Mutations in an antibody Fv directed at a proline-tRNA ligase domain

The target is the proline-tRNA ligase class II C-terminal domain-containing protein from the FCB group.

Target sequence: MKIQDNILKKALDYRDTHITKVNSYAEFKEVLENKGGFVLAHWDGTPETEAAIQEETKATIRCIPLDSKKEDGVCIYSGKPSTQRVLFAKAY

Starting Fv, with VH and VL each numbered sequentially: VH: EVQLVQSGAEVKKPGSSVKVSCKASGYTIKYDNIHWVRQAPGQSLEWIGYIIAHTGVTDYNQKFKNRATLTVDNPTNTAYMELSSLRSEDTAFYYCVNLYLNRSYWGQGTLVTVSS VL: DIQLTQSPSTLSASVGDRVTITCRASESLTDDYSDDLTWFQQKPGKAPKLLMYAADGLASGVPSRFSGSGSGTEFTLTISSLQPDDFATYYCQQEKAGRLSFGQGTKVEVK

The two are predicted to dock like this:
Amino acid sequence: MKIQDNILKKALDYRDTHITKVNSYAEFKEVLENKGGFVLAHWDGTPETEAAIQEETKATIRCIPLDSKKEDGVCIYSGKPSTQRVLFAKAY
Amino acid sequence: EVQLVQSGAEVKKPGSSVKVSCKASGYTIKYDNIHWVRQAPGQSLEWIGYIIAHTGVTDYNQKFKNRATLTVDNPTNTAYMELSSLRSEDTAFYYCVNLYLNRSYWGQGTLVTVSS
Amino acid sequence: DIQLTQSPSTLSASVGDRVTITCRASESLTDDYSDDLTWFQQKPGKAPKLLMYAADGLASGVPSRFSGSGSGTEFTLTISSLQPDDFATYYCQQEKAGRLSFGQGTKVEVK
């Protein structure tokens, strides 16, 4: 089912505590510590980077969106190229 | 309190180099993206590049790619910008910048004057 | 890289006026989650100060007379009733893949 942008934003807010989009690891850590919820961030696609992030913050990747548009960016941890954002959240 | 404190003003001759420091206090820059931005007197803001402090990964505005060098010394919590082969049109205020979603931290700016 | 073009370049106004500044982007700044345009205010001899984020989010400590709107490639900053403290230069800014660009600025000056 296709959802208009306004309806989609409301559904995401309703479904979850909040999804916060970040562009740096400092923002990533701050959101997880202060606000919580899901963090949408660029990831370089490597298990090594996910493991490092988990060790430092206890966050893991919960979803790799299949339907989201490709978006050029840089991994918030490694600085390596990334083509889409993924959702992170703490396991605890 | 978060502060970015930059080194003092510099007067340089054409062809020389300048290295501006940016020391952070109130937080550790290790995982930050540190941007550098300049502004010639009376002109617009111009992005120079960024560095990811813990990896040393950089990206530059193409205009500066062969003349600008960004580094970080994590033990001293200090970022650096070096600009070589200076010309008179490099006369500007140089800023280090930390950008977050809903806040920004800017150094106080460093005036670099390039004249004979 | 994304180009940002502001209009007008200079705006003369009086205290109490409603002021509108426009920023046009060379490609869309909008995704499913946010409109990624930032506004800064800068006074002579000072570093820029964050004014608005995500197109319509008001930064902490910024008076409510400031508001932002827009989506896609067209964005506006509005000052509902200009105050003496608001005579300054305003810049829009975006970030994509860590790379920043700024509009050329709009100077708001005393009429």
């Amino acid at each position: 089912m296709k959802i208009q942008d306004n309806i989609l934003k409301k559904a995401l807010d309703y479904r979850d505590t909040h999804i916060t989009k970040v562009n740096s690891y400092a923002e990533f850590k701050e959101v997880l510590e202060n606000k919580g919820g899901f963090v949408l961030a660029h990831w370089d696609g490597t298990p090594e980077t996910e493991a490092a992030i988990q060790e430092e913050t206890k966050a893991t990747i919960r979803c790799i969106p299949l339907d989201s548009k490709k978006e050029d960016g840089v991994c918030i941890y490694s600085g390596k190229p990334s083509t889409q954002r993924v959702l992170f959240a703490k396991a605890y | 309190e978060v502060q970015l404190v930059q080194s003092g003003a510099e007067v340089k001759k054409p062809g020389s180099s300048v290295k501006v420091s940016c020391k952070a206090s109130g937080y550790t820059i290790k995982y930050d993206n540190i941007h550098w931005v300049r502004q010639a007197p009376g002109q617009s803001l111009e992005w120079i590049g960024y560095i990811i402090a813990h990896t040393g990964v950089t990206d530059y505005n193409q205009k500066f790619k062969n003349r600008a060098t960004l580094t970080v010394d994590n033990p001293t919590n200090t970022a650096y910008m070096e600009l070589s082969s200076l010309r008179s049109e490099d006369t500007a205020f140089y800023y280090c910048v930390n950008l977050y979603l809903n806040r920004s931290y800017w150094g106080q700016g460093t005036l670099v004057t390039v004249s004979s | 890289d994304i180009q940002l073009t502001q209009s007008p370049s200079t705006l003369s106004a009086s205290v109490g006026d409603r002021v509108t500044i426009t920023c046009r982007a060379s490609e869309s700044l909008t995704d499913d989650y946010s409109d990624d345009l930032t506004w800064f205010q800068q006074k002579p001899g000072k570093a820029p100060k964050l004014l608005m984020y995500a197109a319509d989010g008001l930064a902490s400590g910024v008076p409510s007379r400031f508001s932002g709107s827009g989506s896609g490639t067209e964005f506006t900053l509005t000052i509902s009733s200009l105050q003496p403290d608001d005579f300054a230069t305003y810049y829009c800014q975006q970030e994509k893949a860590g790379r920043l660009s700024f509009g050329q600025g709009t100077k708001v000056e005393v009429k």

All structures and binding effects described here, however reasonable they appear, are computed predictions and have not been measured.

Candidate 1. VL G98→N likely makes the Fv a tighter binder than its parent, the starting design. The glycine, in CDR-L3, has no lasting contact with the target, whereas the asparagine just reaches target N23 and V74. More happens in CDR-H3, where VH Y100 gains hydrogen bonds to target E30 and the backbone of target A26, and VH L101 settles against target E27. Since the asparagine's own contacts are light, the benefit may be partly indirect, arising from a better seating of the Fv on the helix that carries A26, E27 and E30. This candidate becomes the parent.

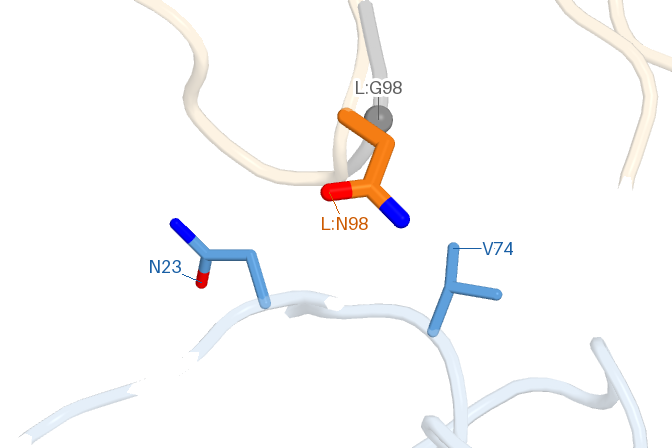
VL G98→N beside target N23 and V74, with the old side chain in gray, the new one in orange and target residues in blue. Throughout, dashed lines are the polar contacts of just the one model drawn; some don't hold up in repeat predictions, and the text doesn't count them.

Candidate 2. The VH Y100→R variant is set against the parent, and its predicted binding is superior. The tyrosine lies along target A26, E27 and E30, hydrogen bonding to the backbone of the first and to the last. Arginine keeps the contact with A26 and forms a salt bridge with E30, while VH D32 also comes to rest against A26. This face of the helix is acidic, and a long, positively charged side chain plausibly complements it better than a neutral phenol does. The mutation is carried forward.

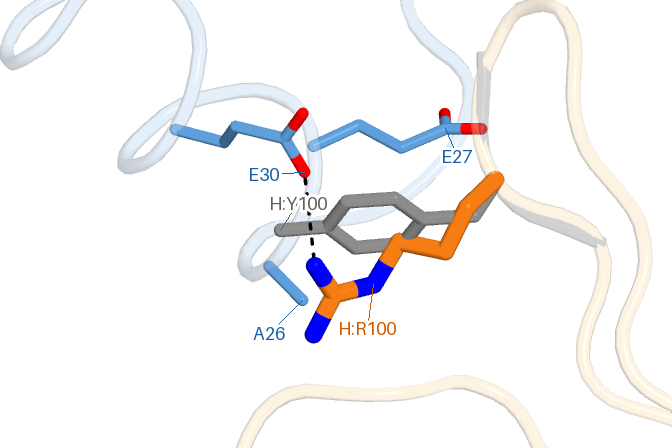
VH Y100→R with target A26, E27 and E30.

Candidate 3. VH L99→P leaves the Fv an equally good binder in the prediction. At this position, near the start of CDR-H3, leucine and proline alike only graze target E27. Proline restricts the backbone and removes its amide hydrogen, but the loop appears to accept this, and the leucine has little contact to lose. The parent is unchanged.

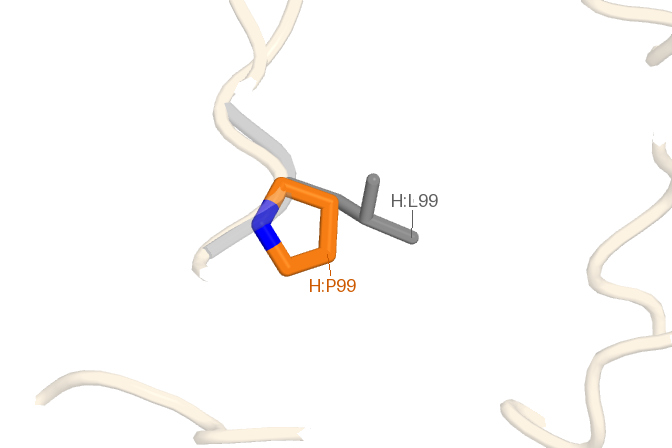
VH L99→P, with no target residue near enough to be drawn.

Candidate 4. Taken together, VH Y31→T, VH T55→Y and VL A97→I amount to a large downgrade in predicted binding. In CDR-H1, VH Y31 rests against target Y25, A26 and K29. Threonine retains the Y25 contact and the main-chain hydrogen bond with A26, but no longer reaches K29. In CDR-H2, the new tyrosine at VH 55 extends the threonine's contact with target S78 to Y77. The isoleucine at VL 97 leans on target D72, which alanine only brushes. Meanwhile VH H54 loses both its contact with target Y25 and its hydrogen bond to the Y77 backbone, and VH L101 parts from target V31. Removing one aromatic ring and crowding another next to H54 could each do harm, but the loss cannot be assigned to any single mutation. None is kept.

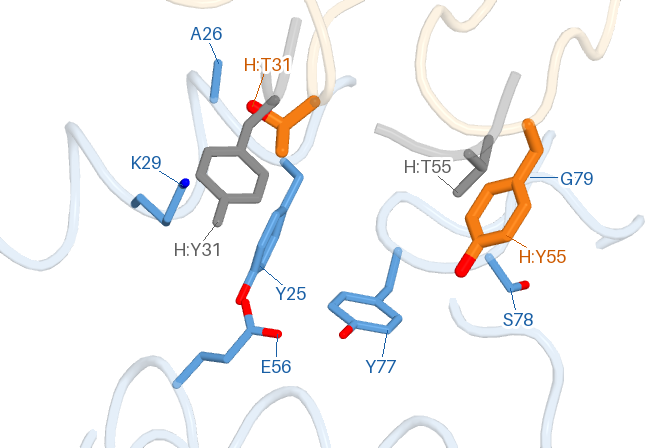
VH Y31→T and VH T55→Y among target residues that include Y25, A26, K29, Y77 and S78.

Candidate 5. Checked in silico, VL D36→H looks like a severe downgrade. The aspartate, in CDR-L1, forms a salt bridge with K21 on a target strand. Histidine, larger and mostly uncharged, gives up that bridge and lies against target E71, and the whole pose shifts. New contacts appear, between VL D31 and target E71, VL D32 and target K69, and VH R100 and target E27. However, VH N33 loses its hold on target S24 and the N23 backbone, and VH D32 leaves target A26. The ion pair with K21 probably helps to position the Fv, and the parent keeps its aspartate.

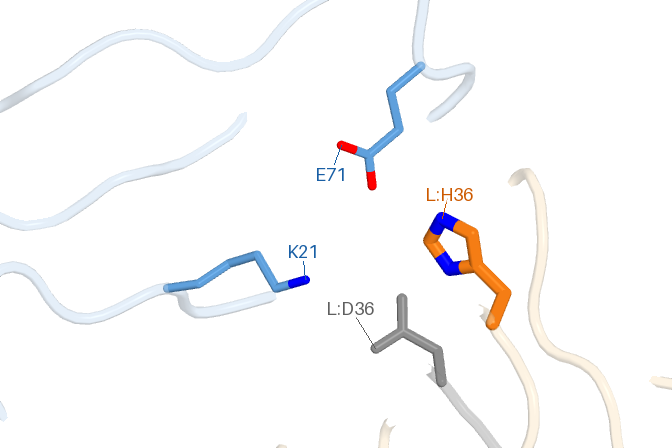
VL D36→H with target K21 and E71.

Candidate 6. The VH D32→Y variant is expected to bind the target far less tightly than the parent. Both the old and the new residue sit against target A26, so the larger ring finds no additional partner. The neighboring VH N33 loses its contact with target S24, and VH L101 loses target V31. These changes seem modest for so large an effect, though they may mean that a bulky residue here keeps CDR-H1 and CDR-H3 from seating closely on the helix. The mutation is discarded.

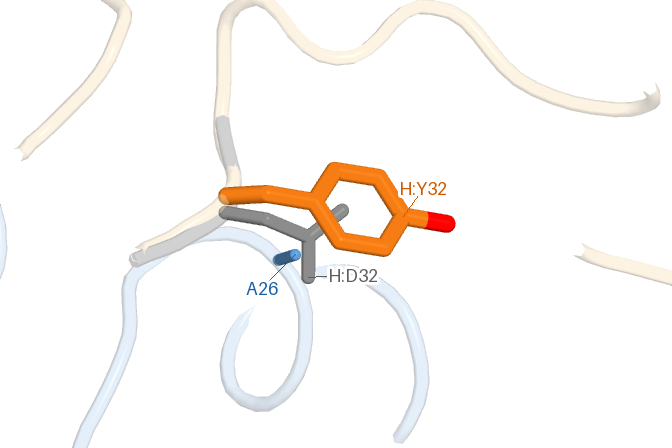
VH D32→Y next to target A26.

Candidate 7. The combination of VH L99→P, R100→G and R103→Y likely makes the Fv a much looser binder than the parent. Both arginines form salt bridges with target E30, and both bridges disappear. The glycine and the proline only skim target E27, and the tyrosine makes faint contact with E27 and E30. The surrounding interface loosens too, as VH D32, N33 and L101 lose target A26, S24 and V31, respectively. Because the proline is tolerated alone in candidate 3, stripping positive charge from CDR-H3 is the likeliest cause, although this candidate does not separate the roles of the two arginines. The parent stands.

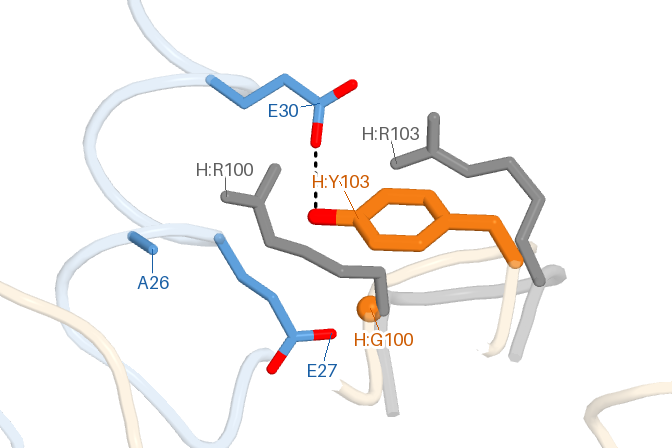
VH R100→G and VH R103→Y with target A26, E27 and E30.

Candidate 8. A variant carrying VH A53→S, VH L99→N and VL Y33→P is compared with the parent, and its computed binding is superior. Neither alanine nor serine at VH 53 touches the target consistently, and asparagine at VH 99 grazes target E27 just as leucine does. The visible change is in CDR-L1, where the tyrosine's contact with target L40 gives way to a proline resting against target K21. Nearby, VL D31 adds close contact and a backbone hydrogen bond with K21, as well as a salt bridge with target R85. Proline may hold the loop in a shape that presents this aspartate to the target's basic residues, but no candidate tests it alone, so the gain belongs to the set. All three mutations enter the parent.

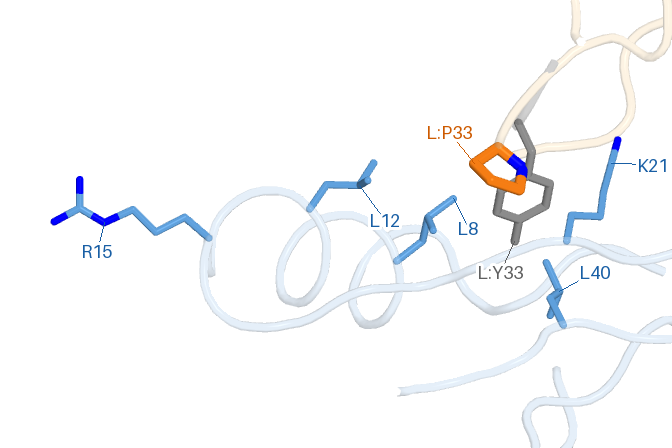
VL Y33→P with target K21 and L40, and with target L8, L12 and R15 also shown.

Candidate 9. VH R100→G, now on its own, leaves the Fv a weaker predicted binder. With the side chain go the salt bridge to target E30 and the contact with target A26, and only a glancing approach to target E27 remains. VH D32 also loses A26, and VH L101 no longer lies snugly against E27. VH R103 is still present, so one arginine apparently cannot stand in for the pair. With candidate 2, this suggests that position 100 benefits from both reach and positive charge. The arginine stays.

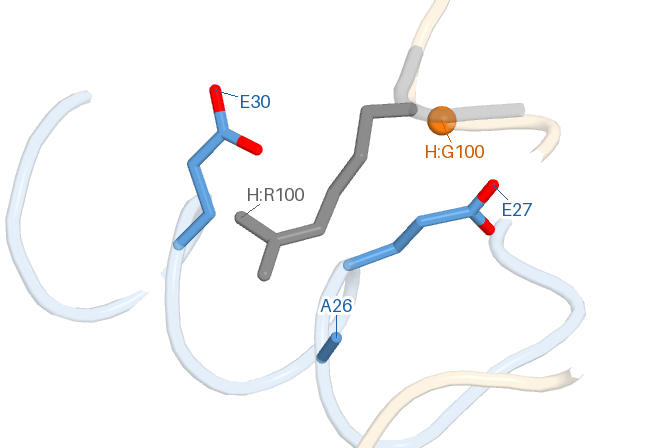
VH R100→G facing target A26, E27 and E30.

Candidate 10. VL E95→S can be regarded as a neutral mutation for modelled binding. The glutamate, in CDR-L3, lies against N23 in a target loop, while the shorter serine makes no persistent contact. A hydrogen bond that VL D36 makes to N23 in the parent is lost as well. These particular contacts seem to contribute little, perhaps because water can satisfy the polar groups about as well. The parent is retained.

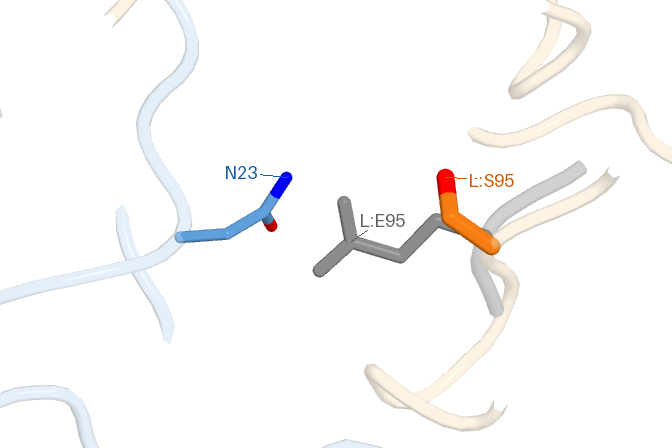
VL E95→S near target N23.

Candidate 11. Examined computationally, VH Y31→F looks like an even exchange. Phenylalanine reproduces the tyrosine's contacts with target Y25, A26 and K29, along with the main-chain hydrogen bond to A26. The hydroxyl therefore appears dispensable, with the ring and backbone supplying what this position contributes. That fits the poor result of candidate 4, which lacks the ring, without proving its cause. Tyrosine remains in the parent.

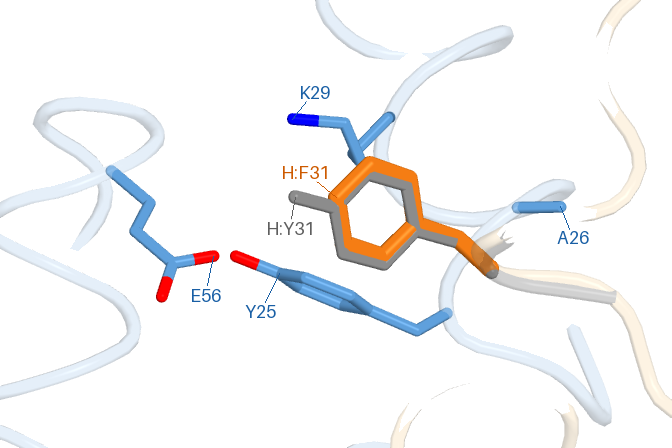
VH Y31→F with target Y25, A26, K29 and E56.

Candidate 12. The VH T55→A variant is predicted to bind about as tightly as the parent. Threonine sits against target S78, whereas alanine only brushes the loop at Y77 and S78. The threonine contact thus seems to be worth little. Unlike candidate 4, which has tyrosine here, this variant preserves the contacts of the adjacent VH H54. The mutation is not adopted.

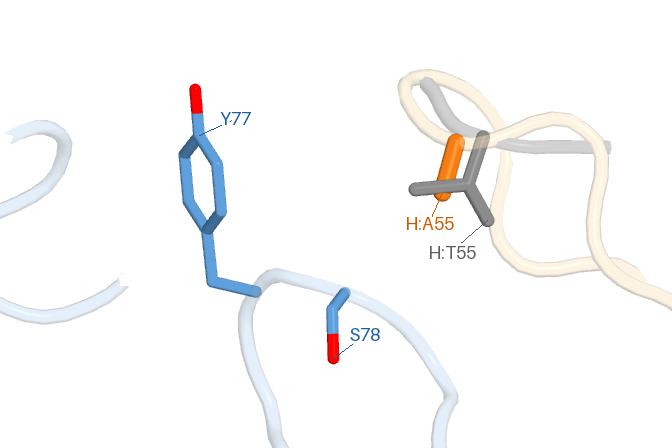
VH T55→A beside target Y77 and S78.

Candidate 13. VL A97→K likely makes the Fv neither tighter nor looser than the parent. Alanine lightly touches target D72, G73 and V74. Lysine lies against D72 but forms no salt bridge with it, and the hydrogen bond from VL D36 to target N23 is lost. Placing a positive charge near an acidic residue is evidently not enough, possibly because a flexible lysine beside a surface loop stays largely solvated. The parent keeps alanine.

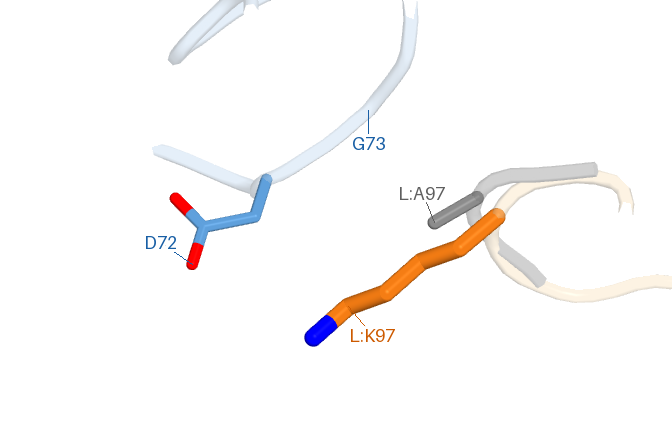
VL A97→K with target D72 and G73.

Candidate 14. VL D36→H is set against the present parent, which carries the mutations of candidate 8, and its predicted binding is inferior. The aspartate has a salt bridge with target K21 and a hydrogen bond to target N23. This time the histidine stays against K21 and hydrogen bonds to it, and VL N98 gains contact with N23. However, VL D31 loses its salt bridge with target R85, and VH H54 loses target Y25. The penalty is clear, though smaller than in candidate 5. Since candidates 10 and 13 shed the N23 hydrogen bond at no evident cost, the aspartate's value probably lies in its charge pairing with K21. It is retained.

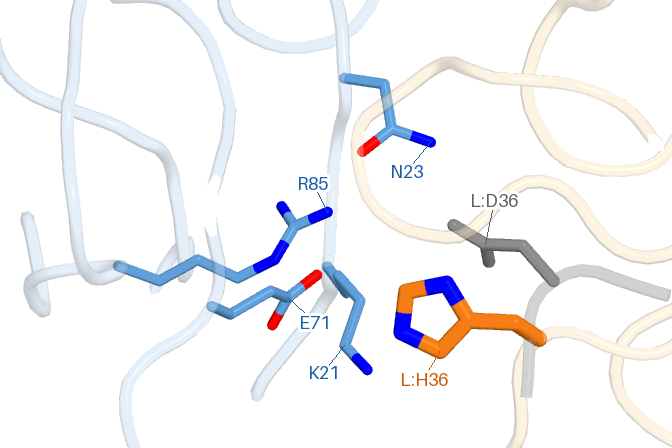
VL D36→H with target K21, N23, E71 and R85.

Candidate 15. VL A97→R leaves the Fv an equally good binder by computation. Like lysine, arginine replaces the alanine's faint contacts with a closer one to target D72, again without a salt bridge. VL S34 loses its backbone hydrogen bond to target K21, and VL D36 loses its bond to target N23. Either these changes offset the new contact or all are minor. The parent is unchanged.

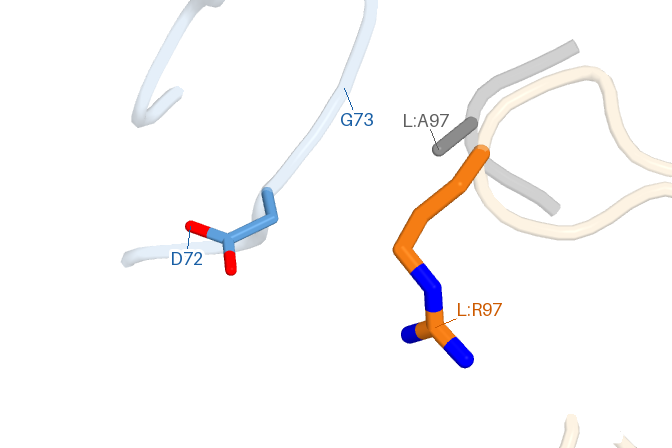
VL A97→R with target D72 and G73.

The best design overall is candidate 8, which carries VH A53→S, L99→N and Y100→R together with VL Y33→P and G98→N. It is predicted to bind far better than the starting Fv, and its interface is modelled with confidence.

Final Fv: VH: EVQLVQSGAEVKKPGSSVKVSCKASGYTIKYDNIHWVRQAPGQSLEWIGYIISHTGVTDYNQKFKNRATLTVDNPTNTAYMELSSLRSEDTAFYYCVNNRLNRSYWGQGTLVTVSS VL: DIQLTQSPSTLSASVGDRVTITCRASESLTDDPSDDLTWFQQKPGKAPKLLMYAADGLASGVPSRFSGSGSGTEFTLTISSLQPDDFATYYCQQEKANRLSFGQGTKVEVK

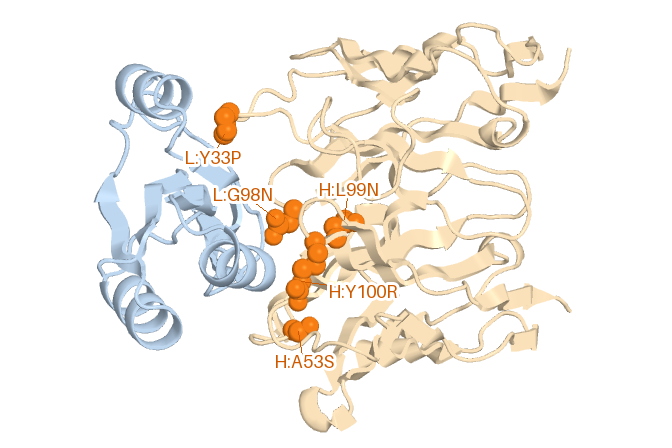
The final complex, with the target in pale blue, the Fv in pale orange and the side chains that differ from the start as orange spheres.

The predictions favor a binder that complements two oppositely charged patches on this target. At the acidic helix, they favor arginines at VH 100 and 103 paired with target E30, with VH L101 lying across target E27, E30 and V31. At the basic patch, they favor aspartate at VL 36 paired with target K21. The best design also has VL D31 bridging target K21 and R85, beside a proline at VL 33 whose individual contribution is untested.

Around these charges, the favored interface has an aromatic ring at VH 31, either tyrosine or phenylalanine, against target Y25, A26 and K29, and the compact aspartate at VH 32. It keeps VH N33 at target N23 and S24 and VH H54 at target Y25 and Y77, and it prefers asparagine to glycine at VL 98, next to target V74. There is latitude at VH 55 for alanine, at VH 99 for proline, at VL 95 for serine and at VL 97 for lysine or arginine, though none of these brings a predicted gain. The changes to avoid are removing positive charge from CDR-H3, trading the VL 36 carboxylate for histidine, and placing a bulky ring at VH 32.